# Nanobody design against a BrnT family toxin

The target is a BrnT family toxin from Paracoccaceae.

Target sequence: MKFEYDPDKSAANREKHGIDFDEAQALWDDPYLIEAPAKVTDEPRFLAVGMIGARHWTAVYTHRSDRVRIISVRRARKQEIDHYEGD

Starting nanobody (numbered sequentially along the chain): QVQLVESGGGLVQPGGSLRLSCAASGFPVSRGFMNWYRQVPGQGLEWVTSITRRGFLYYADSVKGRFTVSRDNPKSTVSLQMNSLKPEDTGVYYCMAFITEGGPSLHWGQGTQVTVSS

Co-folded model of the target and the binder:
């Protein structure tokens, strides 16, 4: 309901990173999700780092009116995991 | 109901200072990803600054060193101290909350006008 995305990019993300943008929506159920602005050129983008099950993921997203647009999702990097865990 | 109300805008000369306030109700402000945006005349909506749920602070390059964002959890407010103001800082400043409890949702205030002019 509150998410949008390009279906072709979602399918490509699953092929490349092992997760599509429907599955990635569960990231926002993580009460410990951390957020940061990403570097932007035209439209502000944000990073979300959190867990789905036992795995850490990093999503790039933007705000569109009252919706979250998911742009890409990948496994979180070590530095992002360390930040999430407070180490 | 989530509500955000900005205040503290006004007319100020270049080099001056203003302090904006965003009063949040309907959620604990510490549980929101809190942001300031501005609508500059003739330009789109521009991100200015953020304070995360964990208290990390982020600033757009154009305002670093001049603006300071802060949060007062007991008073349920987010503040934006703006120093060394320039005419290009003129615009309508909006507080925005991104809340994930119960599914993600975006909430915008009505905005407060900041005018930097001689």
């Amino acid at each position: 309901m509150k998410f949008e995305y390009d279906p072709d990019k979602s399918a490509a993300n699953r092929e490349k990173h092992g997760i599509d943008f429907d599955e990635a929506q569960a990231l926002w159920d993580d009460p410990y999700l951390i957020e940061a602005p990403a570097k932007v050129t035209d439209e502000p983008r944000f990073l979300a780092v959190g867990m789905i099950g036992a795995r850490h993921w990093t999503a790039v997203y933007t705000h569109r009116s009252d919706r979250v647009r998911i742009i890409s999702v990948r496994r979180a990097r070590k530095q992002e995991i360390d930040h999430y865990e407070g180490d | 109901q989530v509500q955000l109300v900005e205040s503290g805008g006004g007319l100020v000369q270049p080099g001056g200072s203003l302090r904006l306030s965003c009063a949040a109700s309907g959620f604990p402000v510490s549980r929101g990803f809190m942001n300031w945006y501005r609508q500059v005349p003739g330009q789109g909506l521009e991100w200015v600054t953020s304070i995360t749920r964990r208290g990390f602070l982020y600033y757009a390059d154009s305002v670093k060193g001049r603006f300071t964002v802060s949060r007062d959890n007991p008073k349920s407010t987010v503040s934006l101290q703006m120093n060394s103001l320039k005419p290009e800082d003129t615009g309508v400043y909006y507080c925005m909350a991104f809340i994930t409890e119960g599914g993600p949702s975006l909430h915008w205030g009505q905005g407060t006008q900041v005018t930097v002019s001689s």

All structures and binding effects described here are computational predictions, with no experimental measurements behind them.

## CDR3 and the surface around target W28

The first variant, P104I in the binder's CDR3, is predicted to be neutral. Proline here rests against target F3 and W28, and isoleucine keeps both partners while also reaching target M1. Elsewhere, binder W47 picks up target F46 and binder R53 stops leaning on target L33. Either nonpolar side chain seems acceptable beside the aromatic rings, and the starting design remains the parent sequence.

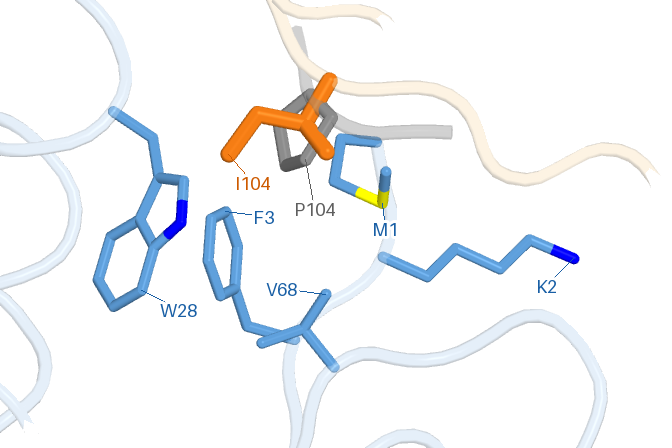
P104I near target M1, F3 and W28, with the old side chain in gray, the new one in orange and target residues in blue. Here and below, any dashes link polar atoms that lie close in one sampled model; the text goes by what most predictions agree on, which may be fewer bonds.

N35V/F98E, which alters CDR1 and CDR3 together, ranks far higher and becomes the parent sequence. Binder F98 lies against target W28, Y61 and V68, whereas glutamate hydrogen-bonds to W28, Y61 and H63. All of these side chains can donate a hydrogen bond, so a carboxylate plausibly suits them better than a phenyl ring, even with the like charge of target E35 nearby.

Binder position 35 only grazes target F46 as asparagine, and F46 and H63 as valine. Binder F33, Y37 and W47 gain contacts with that same patch, while R53 loses its hold on target L33. The new hydrogen bonds are suggestive, but neither substitution is tested alone, so the gain belongs to the pair.

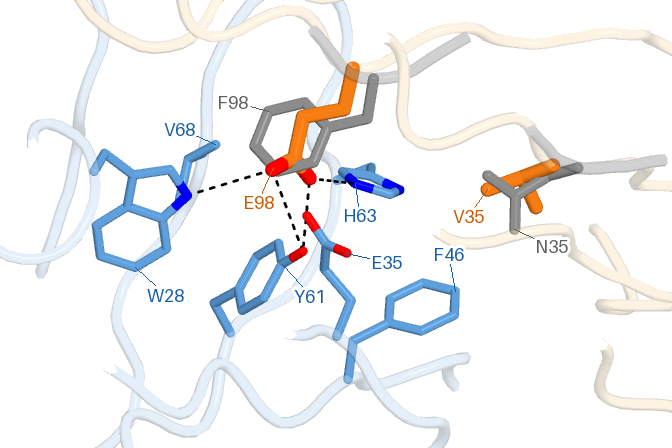
N35V/F98E with target W28, E35, F46, Y61, H63 and V68.

## CDR2 and the center of the site

With R54V in CDR2, the nanobody is less likely to bind, by the model. The arginine lies along target I34 and hydrogen-bonds to the backbone of target Y32 and Y84. Valine is short, has no side-chain donor and makes no lasting contact. Binder R53 regains a backbone hydrogen bond to target L33, but binder F33, T52 and Y58 each lose an interaction. The parent sequence keeps R54.

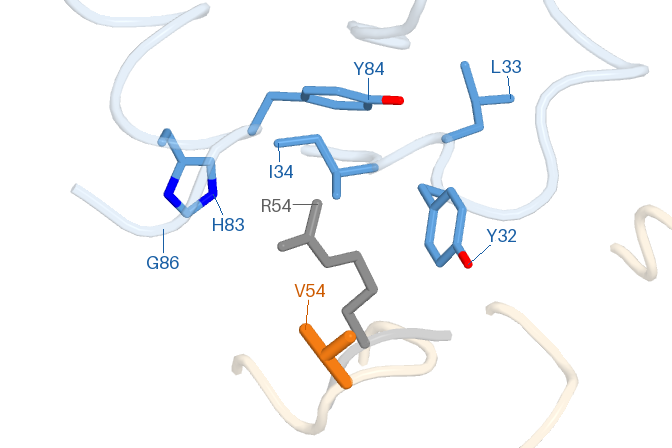
R54V with target Y32, I34 and Y84.

E98P, in CDR3, is predicted to be strongly deleterious and is dropped. The model can no longer place the nanobody with confidence, so there are no new contacts to interpret. Proline cannot reproduce the glutamate's hydrogen bonds to target W28, Y61 and H63. Since phenylalanine also lacks them and still gives a complex, proline's small size or its constraint on the backbone may contribute as well.

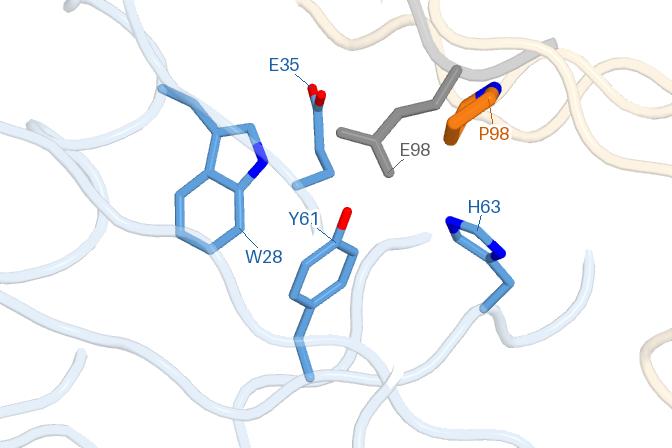
E98P laid onto the earlier design's pose, with target W28, E35, Y61 and H63.

The CDR2 substitution T52H ranks higher and is carried forward. Threonine simply touches target E35. Histidine lies against target I34 and E35, and hydrogen-bonds to the E35 side chain and to the backbone of L33 and E35. A longer polar side chain probably helps by reaching the exposed backbone of this target strand. Nearby, binder R53 recovers its hydrogen bond to the L33 backbone, although binder Y58 loses one to target H83.

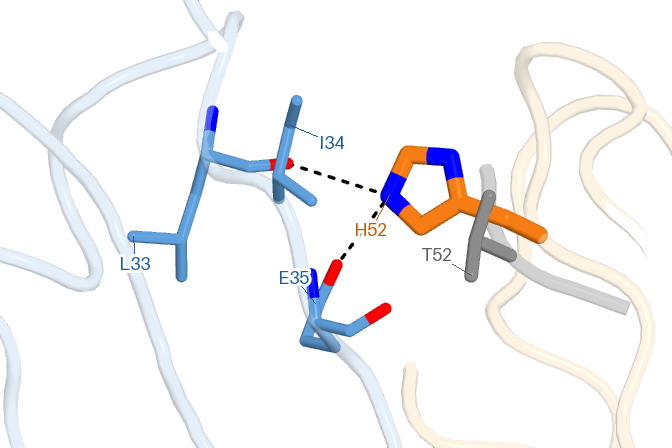
T52H with target L33, I34 and E35.

On this new parent sequence, R54G ranks far lower and is not kept. Glycine, like valine, gives up the arginine's contacts with target Y32, I34 and Y84. Binder H52 also loses its hydrogen bonds to target L33 and E35. This suggests that R54 helps seat the surrounding loop, and glycine's flexibility may add to the disruption.

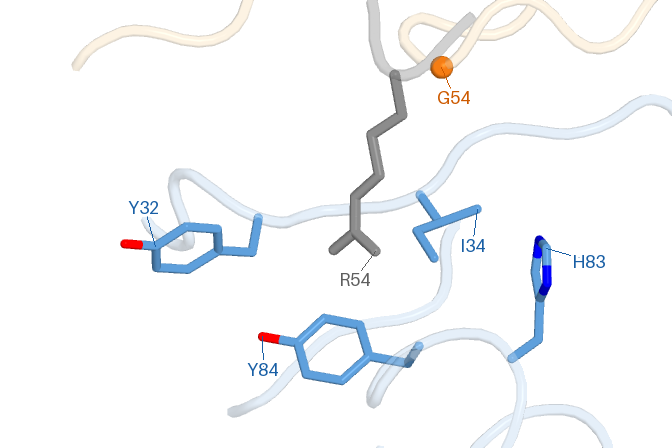
R54G with target Y32, I34, H83 and Y84.

## The CDR3 and CDR2 sides of the interface

P104L is predicted to be beneficial and joins the parent sequence. By this stage the binder's proline touches target K2, F3, W28 and V68, and leucine retains all but K2. No new partner explains the gain. Leucine may fit the hydrophobic patch more closely, or free the loop from proline's constraint. The earlier isoleucine was tested in a different background, so the two cannot be compared directly.

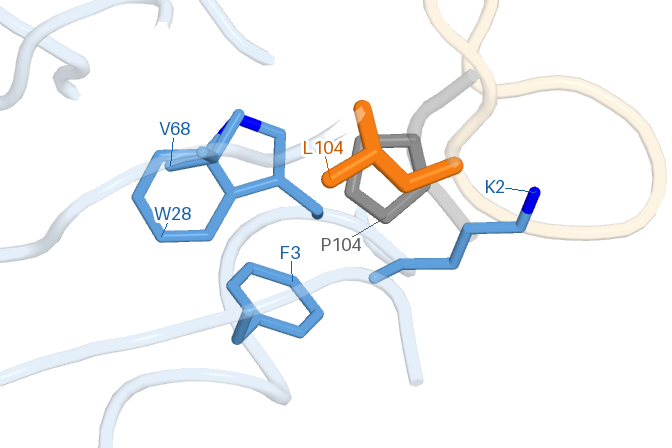
P104L with target K2, F3, W28 and V68.

The double substitution R54G/L104A makes binding much less likely, by the model, and is discarded. Glycine again loses the contacts with target I34 and the Y84 backbone, and binder H52 again loses its hydrogen bonds. Alanine touches only target M1, leaving the F3, W28 and V68 patch that leucine covers, while binder T100 picks up target L33. Because R54G is already very costly alone, the cost of alanine cannot be separated out.

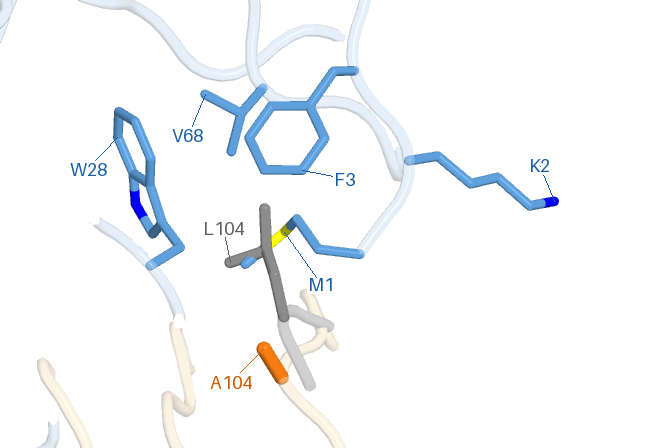
L104A with target M1, F3, W28 and V68.

Y58L/E98V ranks far below the parent sequence, which stays as it is. No reliable complex is predicted. In the parent, CDR2 residue Y58 lies against target A36 and P37, and aromatic rings often stack well on proline. Leucine removes that ring, while valine removes the hydrogen bonds from binder position 98 to target W28, Y61 and H63. Either substitution, or both, could be responsible.

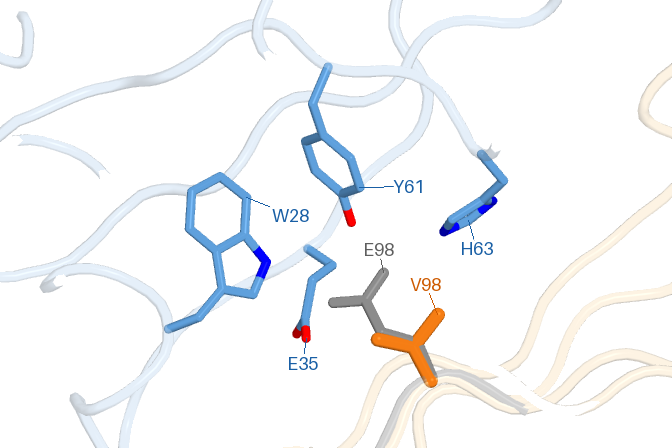
E98V laid onto the earlier design's pose, with target W28, E35, Y61 and H63.

F56L, also in CDR2, is predicted to be deleterious, so phenylalanine stays. Both side chains touch target H83, and the contacts alone do not account for the drop. One reasonable inference is that a flat aromatic ring meets the histidine better than a branched aliphatic group does.

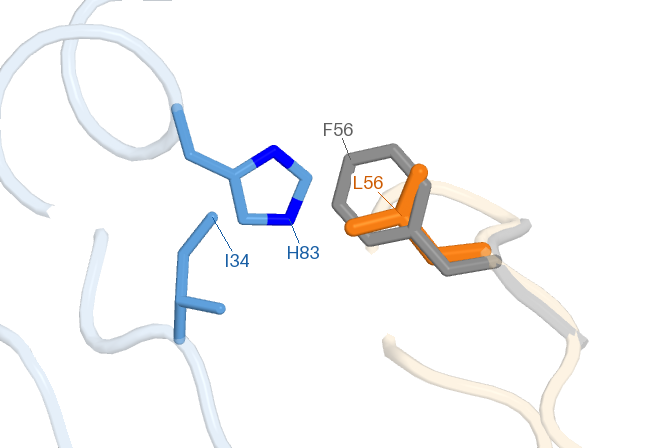
F56L with target I34 and H83.

## Along CDR3, from position 98 to 106

The L106W variant is much less likely to bind, by the model, and is set aside. Tryptophan touches the same target residues as leucine: H63, D66, R67 and V68. The differences appear elsewhere. Binder framework residue Y37 loses its hydrogen bond to target H63, and W47 loses target P44 and F46, while binder F33, L45 and F56 find new contacts. The bulky indole may shift the whole nanobody into a poorer fit.

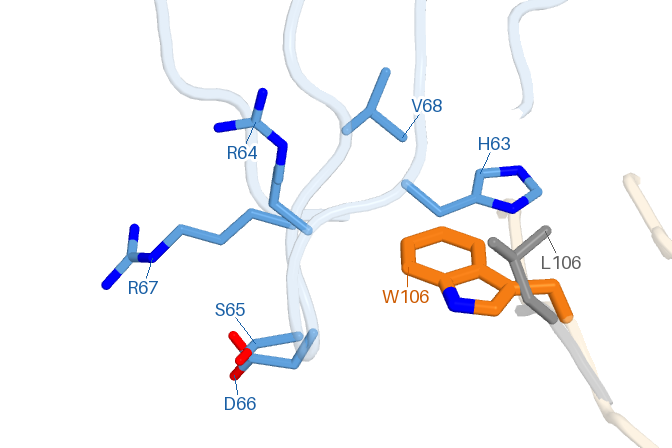
L106W with target H63, D66, R67 and V68, the old binder laid onto the new pose.

For L104M, the prediction is neutral. Methionine covers target F3, W28 and V68 as leucine does, and extends to K2. The patch appears to accept either of these similarly sized hydrophobic side chains, with no evident reward for touching K2. Leucine remains in the parent sequence.

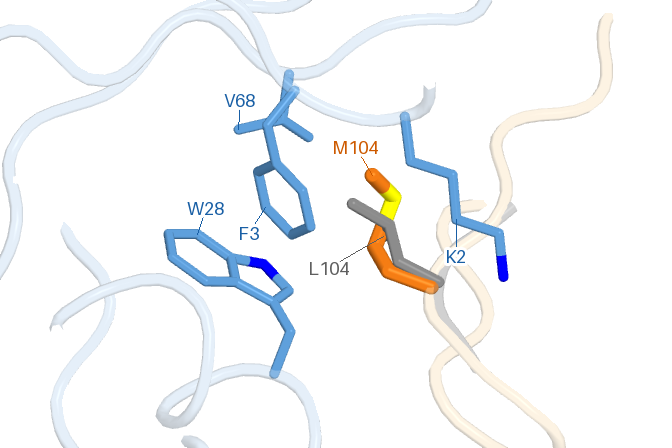
L104M with target K2, F3, W28 and V68.

T100I ranks about level with the parent sequence and is not adopted. The binder's threonine rests against target W28, and isoleucine preserves that contact while adding target P31. Both are beta-branched, and neither the hydroxyl nor the extra nonpolar surface seems to matter much here.

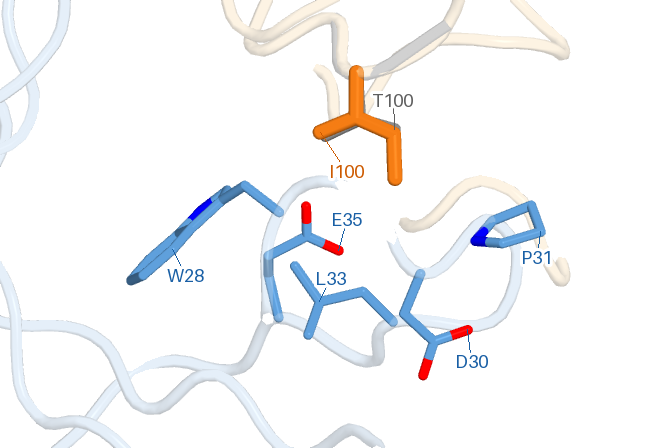
T100I with target W28 and P31.

The charge reversal E98K ranks far lower, so glutamate is retained. Lysine might look attractive beside target E35, but the model finds no dependable binding arrangement. Its ammonium group cannot accept hydrogen bonds from target W28, Y61 and H63, and may be hard to accommodate among those rings. The immediate partners of this position appear to matter more than the nearby negative charge.

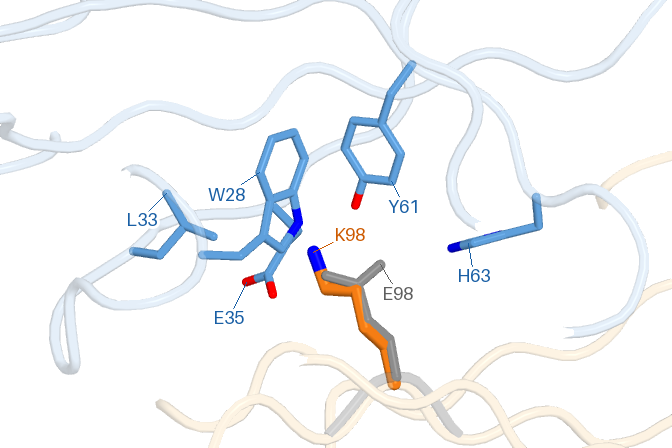
E98K laid onto the earlier design's pose, with target W28, E35, Y61 and H63.

## The target's strands and the loop at D66

S50D, in CDR2, is predicted to be highly deleterious and is not carried forward. The binder's serine makes only glancing contact with target F46, yet with aspartate the position of the nanobody becomes uncertain. A likely reason is that a larger, charged group is forced against a nonpolar surface with no partner to make up for lost water. A residue with little contact can still be tightly constrained.

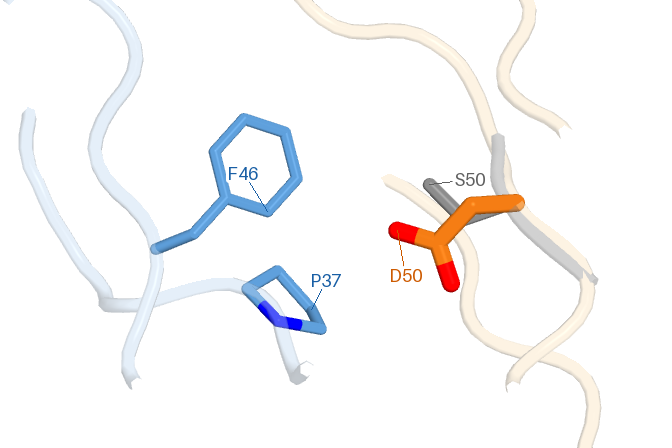
S50D laid onto the earlier design's pose, with target P37 and F46.

H52N leaves the likelihood of binding about the same, by the model, and histidine stays. Asparagine still touches target E35 and hydrogen-bonds to its backbone, but gives up the bonds to the E35 side chain and L33 backbone, along with the I34 contact. Several neighboring contacts are exchanged too. The bond to the E35 backbone, which histidine and asparagine share and threonine lacks, may be the most useful feature of this position.

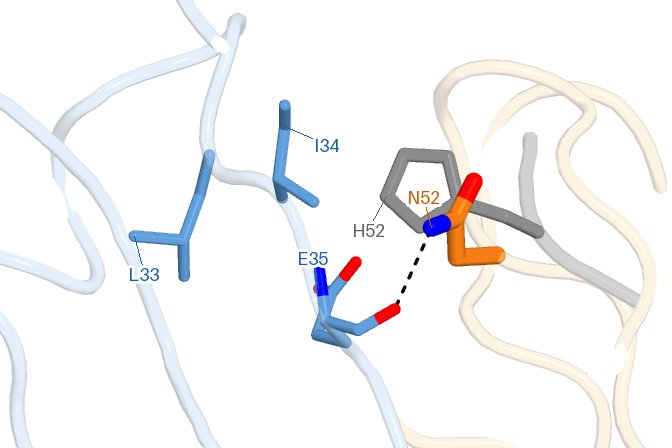
H52N with target L33, I34 and E35.

L106P, in CDR3, ranks much lower than the parent sequence and is rejected. Proline still touches target H63, D66 and V68 but no longer reaches R67, and binder L104 loses target F3. Its short, rigid ring may both underfill the site and distort the loop. Taken with the tryptophan result, this suggests a need for a side chain of about leucine's size and shape.

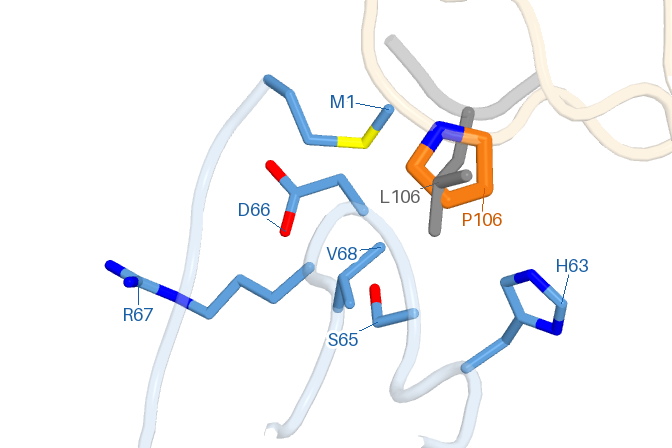
L106P with target H63, D66, R67 and V68.

## The resulting interface

The best design overall carries N35V/T52H/F98E/P104L. It ranks far above the starting nanobody, and its interface is predicted with confidence.

Final sequence: QVQLVESGGGLVQPGGSLRLSCAASGFPVSRGFMVWYRQVPGQGLEWVTSIHRRGFLYYADSVKGRFTVSRDNPKSTVSLQMNSLKPEDTGVYYCMAEITEGGLSLHWGQGTQVTVSS

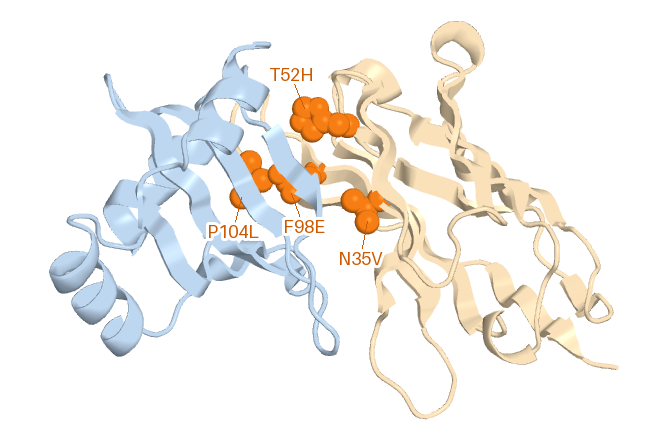
The whole final complex, with the target in pale blue, the binder in pale orange and the side chains that differ from the start as orange spheres.

In CDR3, the predictions favor a hydrogen-bond acceptor facing target W28, Y61 and H63. Glutamate at binder position 98, introduced together with V35, fills that role despite the nearby target E35. They also favor leucine or methionine at 104 over target F3, W28 and V68, and leucine at 106 against target H63 and D66 to V68. Position 100 accepts threonine or isoleucine.

In CDR2, they favor histidine or asparagine at 52 to bond to the target E35 backbone, arginine at 54 to span target I34 and reach the Y84 backbone, and an aromatic ring at 56 against target H83. Position 50, beside target F46, appears to need a small, uncharged residue. The final model also includes a salt bridge from binder R53 to target E35, and binder F33, Y37, W47 and Y58 around target A36, P37, P44 and F46, though none of these is tested individually.

The predictions argue against proline or lysine at binder position 98, valine or glycine at 54, leucine at 56, aspartate at 50, and tryptophan or proline at 106. Overall, they favor matched hydrogen-bond partners and well-sized hydrophobic side chains over simply touching more of the target.